The starting design is a 70-residue minibinder directed at a DinB family protein from Bacteroidota.

Target sequence: MKISFLIFIGFLSMRITAQNRVIPTFLEKWENSKNYLIAVASAMPEEKYDFRPTKREMSFGEQLLHIRENMLMLATTYFTDNPLQKENMAVAQNDKTHIILFLAEAFDQTSAIVKAIKPNDLSQEVDFFAGTKTKLQILNLMQDHVTHHRGQLIVYLNLNGIEPPKYIGW

Starting binder sequence: EFNEDGLTPIERQSVQGLKDNNGPLTEDQIESFVRKLRRKAAENGGTITKDQIFAAMDEQAAEVEEDRAQ

Predicted starting complex, target first:
Amino acid sequence: MKISFLIFIGFLSMRITAQNRVIPTFLEKWENSKNYLIAVASAMPEEKYDFRPTKREMSFGEQLLHIRENMLMLATTYFTDNPLQKENMAVAQNDKTHIILFLAEAFDQTSAIVKAIKPNDLSQEVDFFAGTKTKLQILNLMQDHVTHHRGQLIVYLNLNGIEPPKYIGW
Amino acid sequence: EFNEDGLTPIERQSVQGLKDNNGPLTEDQIESFVRKLRRKAAENGGTITKDQIFAAMDEQAAEVEEDRAQ
């Protein structure tokens, strides 16, 4: 009986420790993702922010604002009590300098939200348009979506003869 | 009239997913999509399943492609 109790506590401790590492691991990569995407955004000249590879594609600037909008929507919806509305995410100015500023601010706001997550909450189930997810799955999606669109934007740079920044996706 | 400020979380996520699949959307295309979602929810007692959302996304994607062909 006492041996079974110690084994149970050991399993519980390992689960709690593993969940606690998720937030610091996310935040380290999130800071690199911020710096990486800003480097990509900075490398594109202002006059090429309206460039799109095809008419089906968002422009370079639209992609950056879409990444910003998605991270704020996911972070506030699932990890705060006050989901942002569309007009609260709108930008009044869409030139290169302001897009980069607003993007940096969104990364920092998201970082602050994620820092406040209680690790035990990551197992909670939430409603998502593609079905029920855990908050851990939402957290993974936040990184995936940035990576997904950043990969596209690296191709935008190459199509314009601009050398992309060095990879820092760690 | 139509106001993106009043979208539910599921509606907002669905719009983001539609943009991820189909590229830029006009305000009219977003409105049309949200109205499809709301119609399906009303027919289902106020709730909508992921399969109904995916169906609405497919319907709207077809309309977006038609608009671009003009």
């Amino acid at each position: 009986m006492k041996i079974s109790f110690l084994i149970f506590i050991g399993f519980l401790s390992m689960r709690i420790t593993a969940q606690n590492r998720v937030i610091p691991t996310f935040l380290e990569k999130w800071e690199n993702s911020k710096n990486y995407l800003i480097a990509v955004a900075s490398a594109m000249p202002e006059e090429k922010y309206d460039f799109r590879p095809t008419k089906r594609e968002m422009s370079f600037g639209e992609q950056l604002l879409h990444i910003r909008e998605n991270m704020l929507m996911l972070a506030t919806t699932y990890f705060t009590d006050n989901p942002l509305q569309k007009e609260n995410m709108a930008v009044a100015q869409n030139d290169k300098t302001h897009i980069i500023l607003f993007l940096a601010e969104a990364f920092d706001q998201t970082s602050a939200i994620v820092k406040a997550i209680k690790p035990n909450d990551l197992s909670q189930e939430v409603d998502f348009f593609a079905g029920t997810k855990t908050k851990l799955q939402i957290l993974n999606l936040m990184q995936d979506h940035v990576t997904h669109h950043r990969g596209q934007l690296i191709v935008y740079l190459n199509l314009n003869g601009i050398e992309p920044p060095k990879y820092i996706g760690w | 009239e139509f106001n993106e400020d009043g979208l539910t979380p599921i509606e907002r996520q669905s719009v983001q997913g539609l943009k991820d699949n189909n590229g830029p959307l006009t305000e009219d295309q977003i409105e049309s999509f949200v109205r499809k979602l709301r119609r399906k929810a009303a027919e289902n007692g106020g709730t909508i399943t992921k399969d109904q959302i995916f169906a609405a996304m497919d319907e709207q994607a077809a309309e977006v492609e038609e608009d671009r062909a003009q």

All structures here are computed, and each effect comes from comparing predicted interfaces rather than from measurement.

The binder lays its first helix across the target. From that helix, Pro9, Ile10, Arg12 and Gln13 meet a largely nonpolar target surface that includes Met73, Thr77, Tyr78, Phe128 and Phe129. Further along, Gln16 and Lys19 reach target Glu69, and Asp20 hydrogen-bonds to target His66, His145 and His149. The binder's third helix covers target Phe129 and Ala130 with Lys50, Ile53, Phe54 and Met57, and its far end reaches target Lys55 and Arg56. In the binder's loops, Glu4 and Asp5 sit by target Lys86 and Glu87, and Pro24 rests on target Glu57 and Met58. This design is the initial lead, and each mutant is made from the current lead and compared with it.

## Mutant 1: I10M

I10M leaves predicted affinity about where it was. Ile10 lies against target Asp127, Phe128 and Phe129, whereas methionine keeps only Phe129. Binder Ser14 now touches that ring as well, and binder Gln13 loses its hydrogen bond to the Phe129 backbone. The gains and losses appear to cancel, and Ile10 stays.

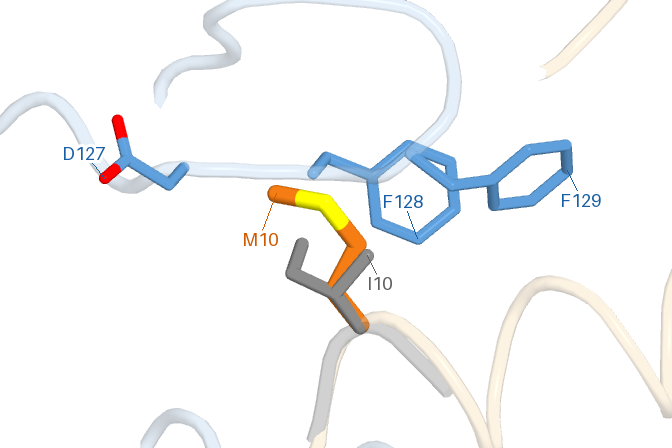
I10M beside target Asp127, Phe128 and Phe129, with the old side chain in gray, the new one in orange and target residues in blue. Throughout, dashed lines are the polar contacts of just the one model drawn; the text follows the consensus of the predictions, so the two can differ.

## Mutant 2: G23D and P24K

With G23D and P24K, computed binding goes down sharply. Asp23 settles against target Arg56, which glycine only grazed. Lys24 trades proline's packing on target Glu57 and Met58 for a salt bridge to Glu62 and a backbone hydrogen bond with Arg56, but sits near the like charge of Arg52. Binder Ile10 also leaves target Phe129. Glycine and proline have unusual backbone preferences, so replacing both may disturb this loop.

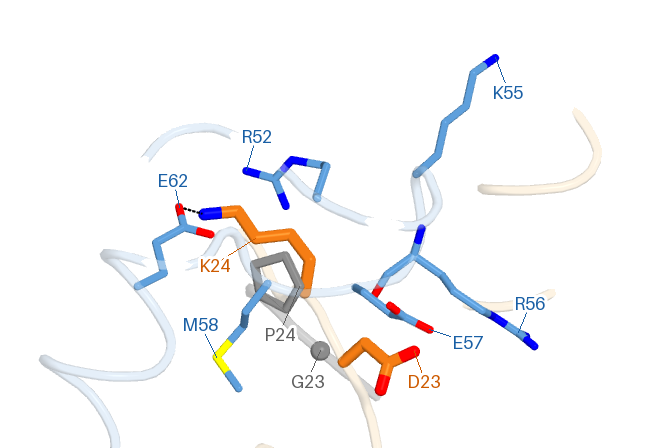
G23D and P24K with target Arg52, Lys55, Arg56, Glu57, Met58 and Glu62.

## Mutant 3: G17A

G17A comes out ahead in the prediction. Gly17, in the first helix, hardly reaches target Phe129, while the alanine methyl group sits against it. The methyl probably fills a small gap, and alanine also suits a helix better than glycine does. This mutant becomes the current lead.

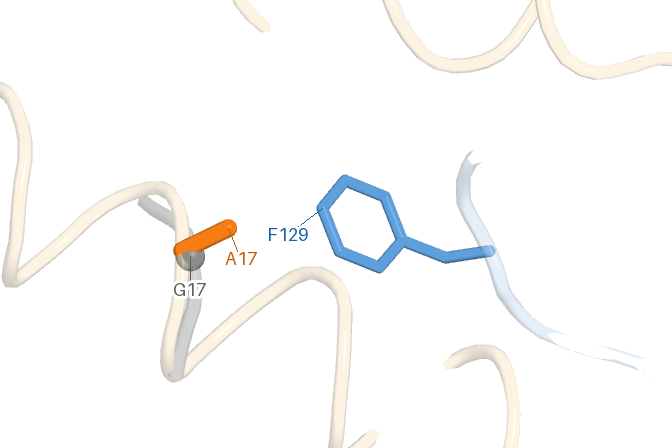
G17A next to target Phe129.

## Mutant 4: D20N and K50M

Predicted affinity decreases greatly with D20N and K50M, and the mutant cannot be placed reliably on the target. In the lead, Asp20 hydrogen-bonds to target His66, His145 and His149, and Lys50 rests on target Ala130. Replacing a carboxylate with a neutral amide among histidines is a plausible cause, although the two changes are not separated.

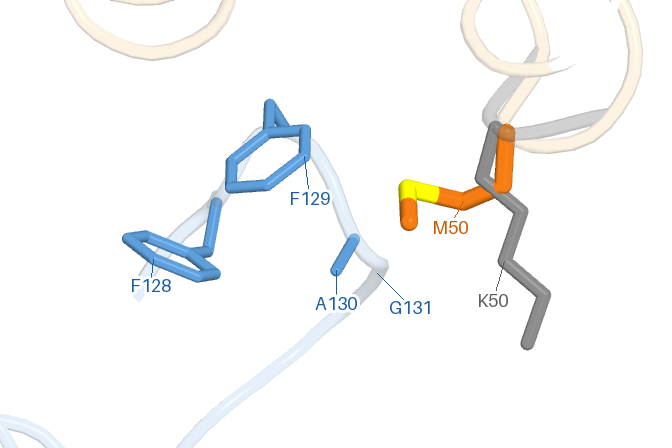
K50M, laid onto the current lead's pose, with target Phe128, Phe129, Ala130 and Gly131.

## Mutant 5: R12D and Q13W

The mutant carrying R12D and Q13W falls far behind in the prediction, with no trustworthy binding arrangement. In the lead, Arg12 lies along target Met73, Gln85 and Lys86, while Gln13 is enclosed by target Met73, Tyr78, Phe128 and Phe129. Tryptophan may be too large for that space, and a short, charged aspartate may cover Met73 poorly. Either could account for the result.

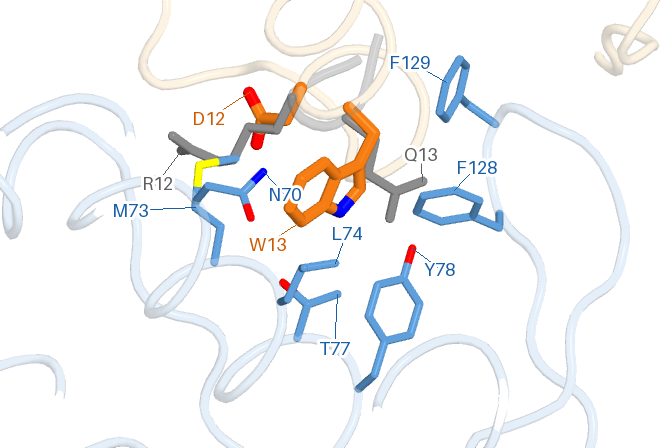
R12D and Q13W with target Asn70, Met73, Leu74, Thr77, Tyr78, Phe128 and Phe129.

## Mutant 6: R68K

R68K makes no real difference to computed binding. Near the binder's C-terminus, both residues lean on target Arg56 and use their backbone to hydrogen-bond to target Lys55. Lysine adds a hydrogen bond to the Arg56 backbone and avoids the close approach of like charges, without evident benefit. The lead keeps Arg68.

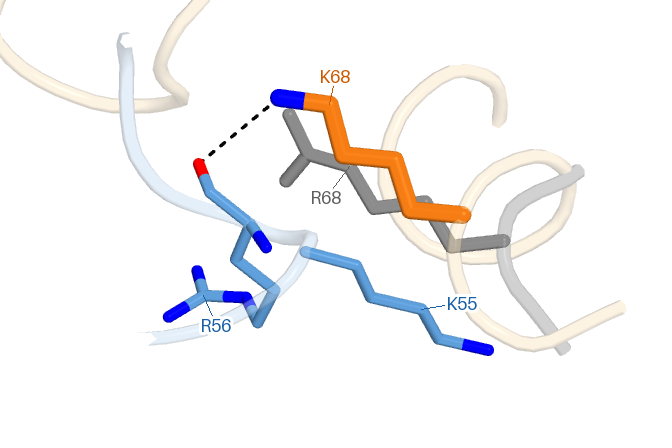
R68K beside target Lys55 and Arg56.

## Mutant 7: I53F

After I53F, predicted affinity decreases steeply. This third-helix position touches target Phe129 with either side chain, but binder Ile10 now loses target Phe128 and binder Arg12 loses its hydrogen bond to target Gln85. These distant losses suggest that the larger ring shifts the first helix on the target.

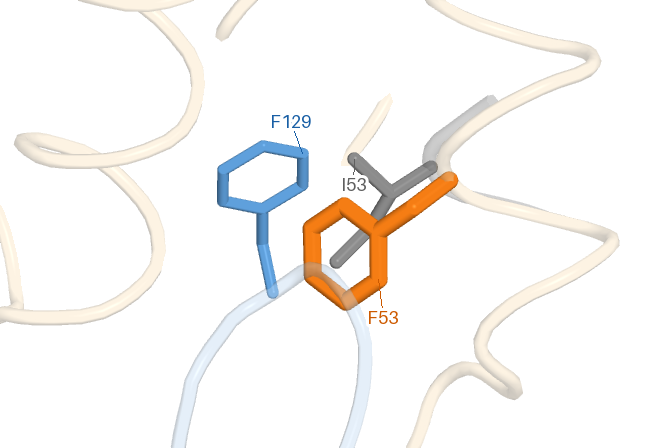
I53F next to target Phe129.

## Mutant 8: D5N and Q16I

Computed binding goes up with D5N and Q16I. Asn5 keeps the hydrogen bond to the backbone of target Glu87 while removing a negative charge from beside that glutamate. Ile16 gives up glutamine's hydrogen bond to target His66 and fits against Glu69, Asn70 and Met73. Binder Arg12 loses its bond to target Gln85. Less repulsion and better nonpolar packing could each contribute, and both changes are carried forward.

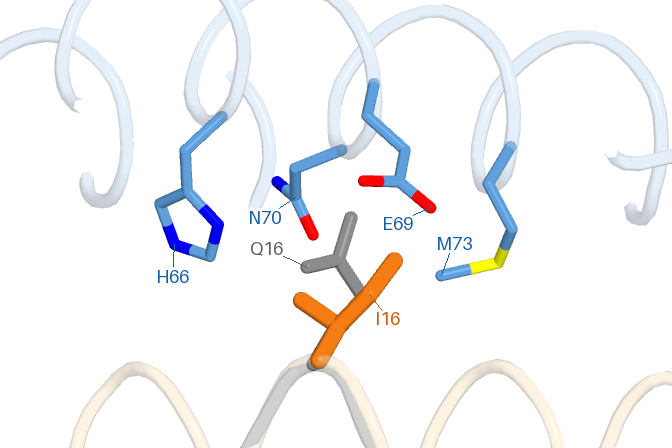
Q16I with target His66, Glu69, Asn70 and Met73.

## Mutant 9: M57Q

M57Q is level with the current lead in the prediction. Binder Met57 lies against target Phe129, whereas glutamine only brushes it, and binder Gln13 loses its hydrogen bond to the Phe129 backbone. Neither contact seems essential, and Met57 is retained.

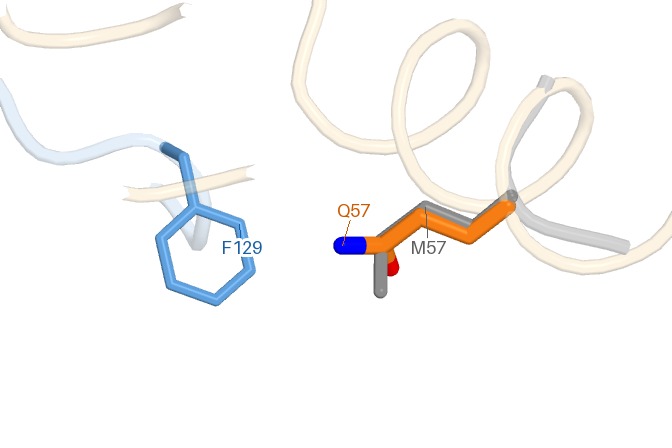
M57Q next to target Phe129.

## Mutant 10: E4L

Predicted affinity holds steady with E4L. Glu4, in the binder's opening loop, rests against target Lys86, and leucine largely lets go of it. This peripheral contact apparently contributes little, and the change is not kept.

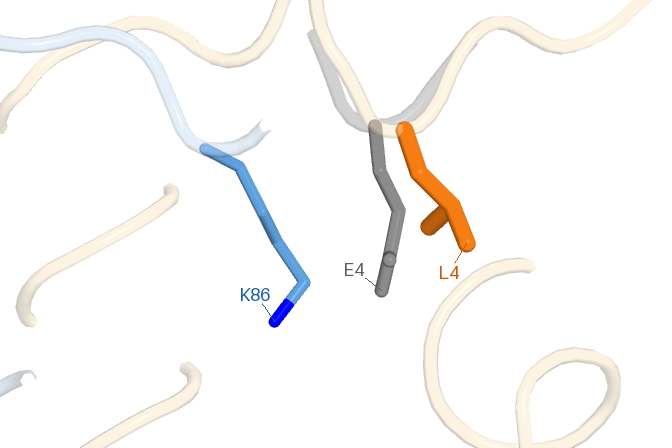
E4L beside target Lys86.

## Mutant 11: I16N

I16N comes out behind in the prediction. Isoleucine's packing against target Glu69, Asn70 and Met73 gives way to contact with His66 alone, and binder Lys19 loses its salt bridge to target Glu69. Although several neighbors are polar, the site seems to reward a nonpolar side chain that covers Met73.

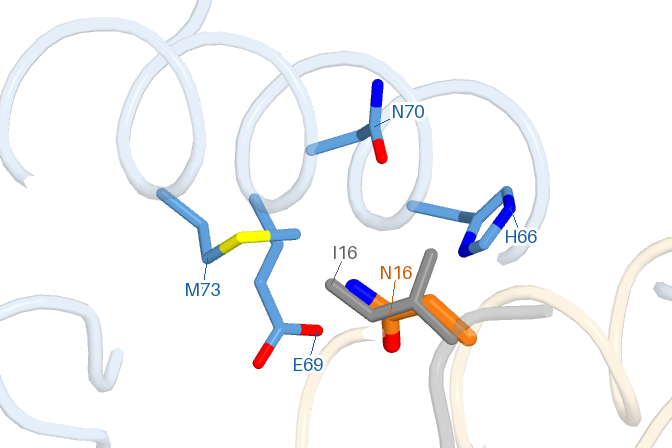
I16N with target His66, Glu69, Asn70 and Met73.

## Mutant 12: I10K and Q13L

Predicted affinity increases when I10K and Q13L are made together. Lys10 leaves target Phe128 but stays on Phe129 and forms a salt bridge with Asp127. Leu13 gives up glutamine's hydrogen bonds to target Tyr78 and the Phe129 backbone, and nestles among Met73, Leu74 and Tyr78, a nonpolar setting that should suit it.

Elsewhere, binder Pro9 gains target Pro83, binder Lys19 loses target Met58 and Glu69, and binder Met57 comes off target Phe129. The gain cannot be assigned to one change, and both enter the current lead.

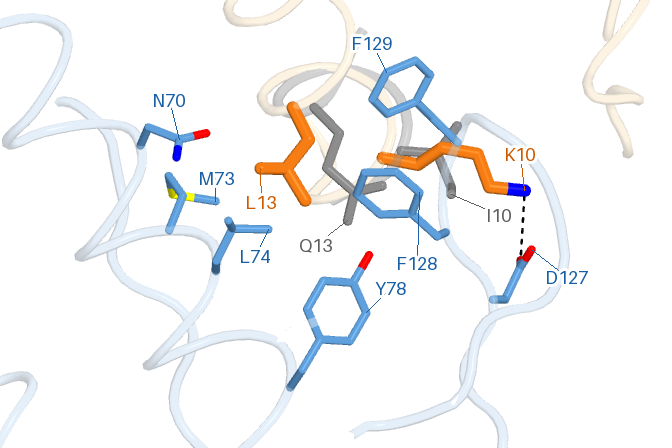
I10K and Q13L with target Asn70, Met73, Leu74, Tyr78, Asp127, Phe128 and Phe129.

## Mutant 13: A17V and R68K

Combining A17V with R68K sends computed binding far down. Val17 touches target Phe129 as alanine does, and Lys68 repeats its earlier contacts with target Lys55 and Arg56. Binder Ser14 gains Phe129, while binder Pro9 loses target Pro83. Because R68K alone was neutral in an earlier lead, valine is the likelier cause, perhaps because its branched side chain crowds a space that fits a methyl group.

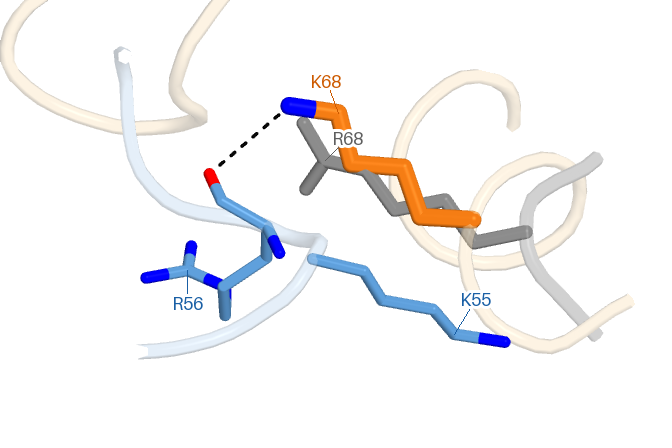
R68K with target Lys55 and Arg56.

## Mutant 14: I16L and K50P

I16L with K50P has no appreciable effect on predicted affinity. Leu16 covers the same target residues as isoleucine, namely His66, Glu69, Asn70 and Met73. Pro50, like lysine, sits on target Ala130 and Gly131. Neither change is kept, but the apparent tolerance at position 50 points toward D20N as the cause of the loss in mutant 4.

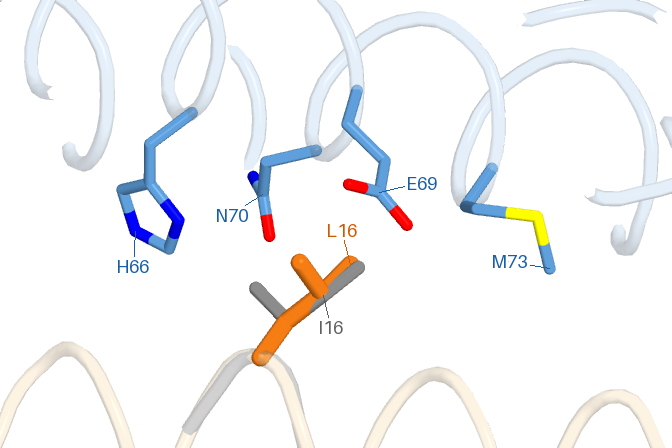
I16L with target His66, Glu69, Asn70 and Met73.

## Mutant 15: K10M and N22E

The prediction puts K10M with N22E on a par with the current lead. Met10 forfeits the salt bridge to target Asp127 but lies across Asp127, Phe128 and Phe129. Position 22 only skims target Arg56, as either asparagine or glutamate. Nonpolar packing can apparently stand in for the charge pair, and the lead is unchanged.

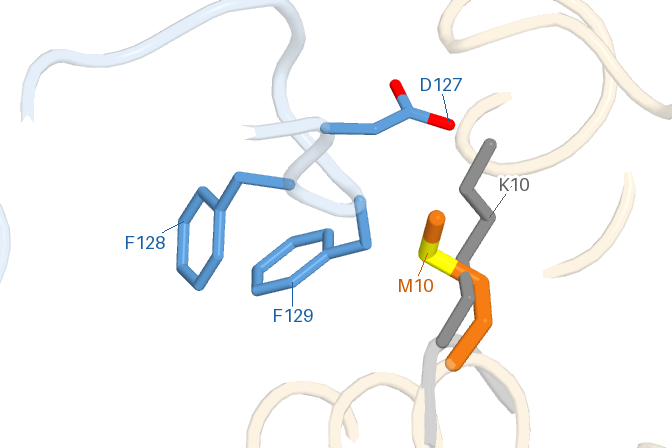
K10M with target Asp127, Phe128 and Phe129.

## Mutant 16: A17F and D20H

A17F together with D20H comes out far behind in the prediction. Phe17 reaches beyond target Phe129 to Asn70, Leu141 and His145, and binder Met57 regains Phe129. His20, however, hydrogen-bonds to target His148 instead of His66, His145 and His149. Loss of the aspartate's network, crowding by the phenyl ring, or both probably outweigh the added packing.

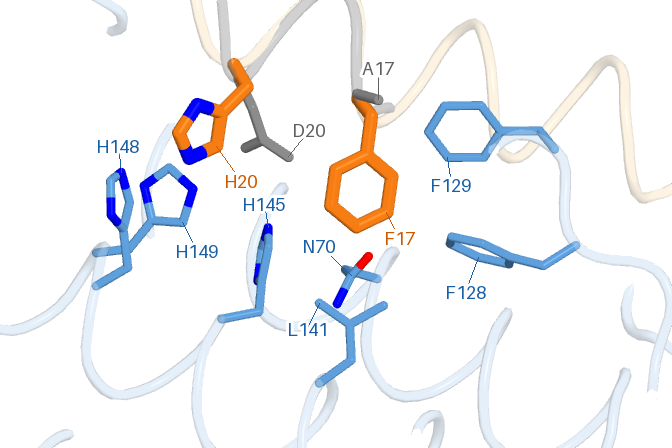
A17F and D20H with target Asn70, Phe128, Phe129, Leu141, His145, His148 and His149.

## Mutant 17: R12Y and E65G

Computed binding is essentially unchanged by R12Y and E65G. Tyr12 keeps arginine's contacts with target Met73 and Lys86, adds Gln85 and Met89, and hydrogen-bonds to Glu69. Gly65 gives up the salt bridge to target Arg56. Binder Leu7 and Glu27 now engage target Lys86 and binder Lys19 pairs with target Glu69 again, while binder Glu4 and Asn5 lose their packing. These shifts may offset one another, and neither change is adopted.

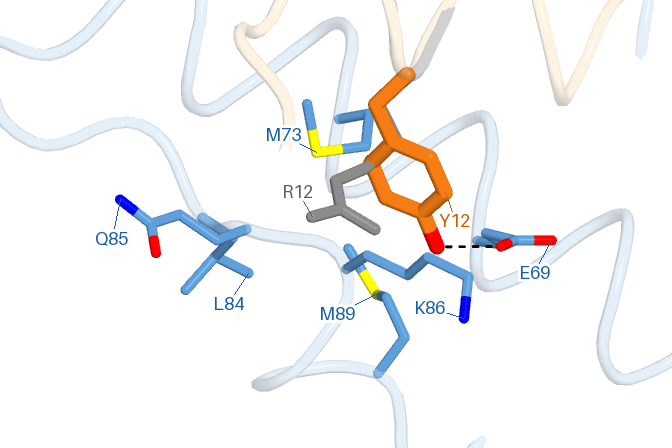
R12Y with target Glu69, Met73, Leu84, Gln85, Lys86 and Met89.

## Mutant 18: N22S and I53V

With N22S and I53V, predicted affinity stays about the same. Ser22, like asparagine, is at the very edge of target Arg56. Val53 still meets target Phe129, and binder Leu13 now touches it too. Position 53 thus seems to accept a slightly smaller side chain far more readily than a phenyl ring. The lead stands.

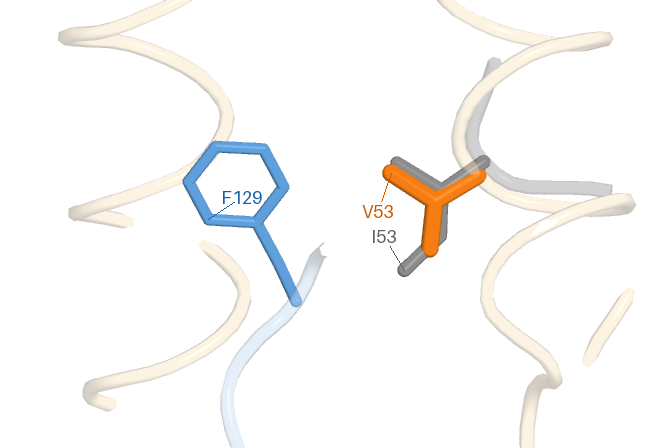
I53V next to target Phe129.

## Mutant 19: K10A

K10A lowers computed binding. Alanine cannot form the salt bridge with target Asp127 and scarcely reaches Phe129, and new contacts from binder Leu13 and Ser14 to that ring do not compensate. Since methionine is tolerated here, the loss probably reflects a side chain too short to provide either packing or a charge pair. Lys10 is kept.

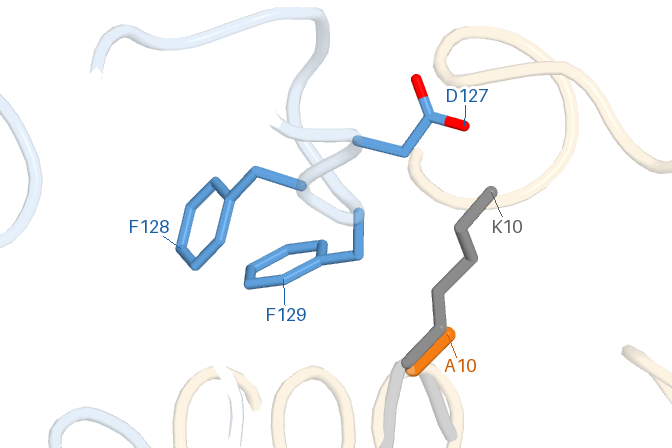
K10A with target Asp127, Phe128 and Phe129.

## The final design

The best design overall is mutant 12, which carries D5N, I10K, Q13L, Q16I and G17A. It comes out far ahead of the starting design in the prediction, and its interface is modelled with confidence.

Final binder sequence: EFNENGLTPKERLSVIALKDNNGPLTEDQIESFVRKLRRKAAENGGTITKDQIFAAMDEQAAEVEEDRAQ

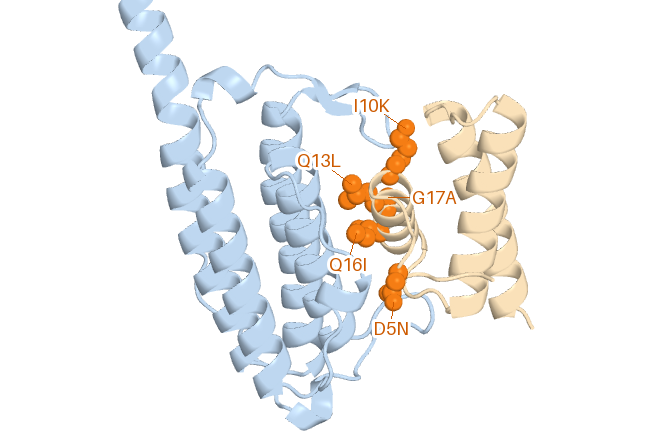
The final complex, with the target in pale blue, the binder in pale orange and the side chains that differ from the start as orange spheres.

The predictions favor a binder whose first helix carries the interface, with nonpolar side chains around target Met73. Leucine at binder position 13 fits against target Met73, Leu74 and Tyr78, and isoleucine or leucine suits position 16, where asparagine does worse. Beside them, the best designs all keep Asp20 among target His66, His145 and His149. Both mutants that replace it fall far behind, although each carries a second change.

Around target Phe129, the predictions depend on size. They favor alanine at binder position 17 over glycine and probably over anything larger, isoleucine or valine at 53, and a side chain at 10 with enough reach to cover the ring or pair with target Asp127, such as lysine or methionine. Neutral Asn5 beside target Glu87 may also help. Binder positions 4, 22, 50, 57 and 68 appear tolerant of the changes tried.

The predictions argue against phenylalanine at 53 and alanine at 10 and, from paired changes only, against bulk at 17, Asp12 with Trp13, and replacing Gly23 and Pro24 with charged residues. For this target, they favor a close fit that preserves the histidine contacts over larger side chains that simply touch more of the surface.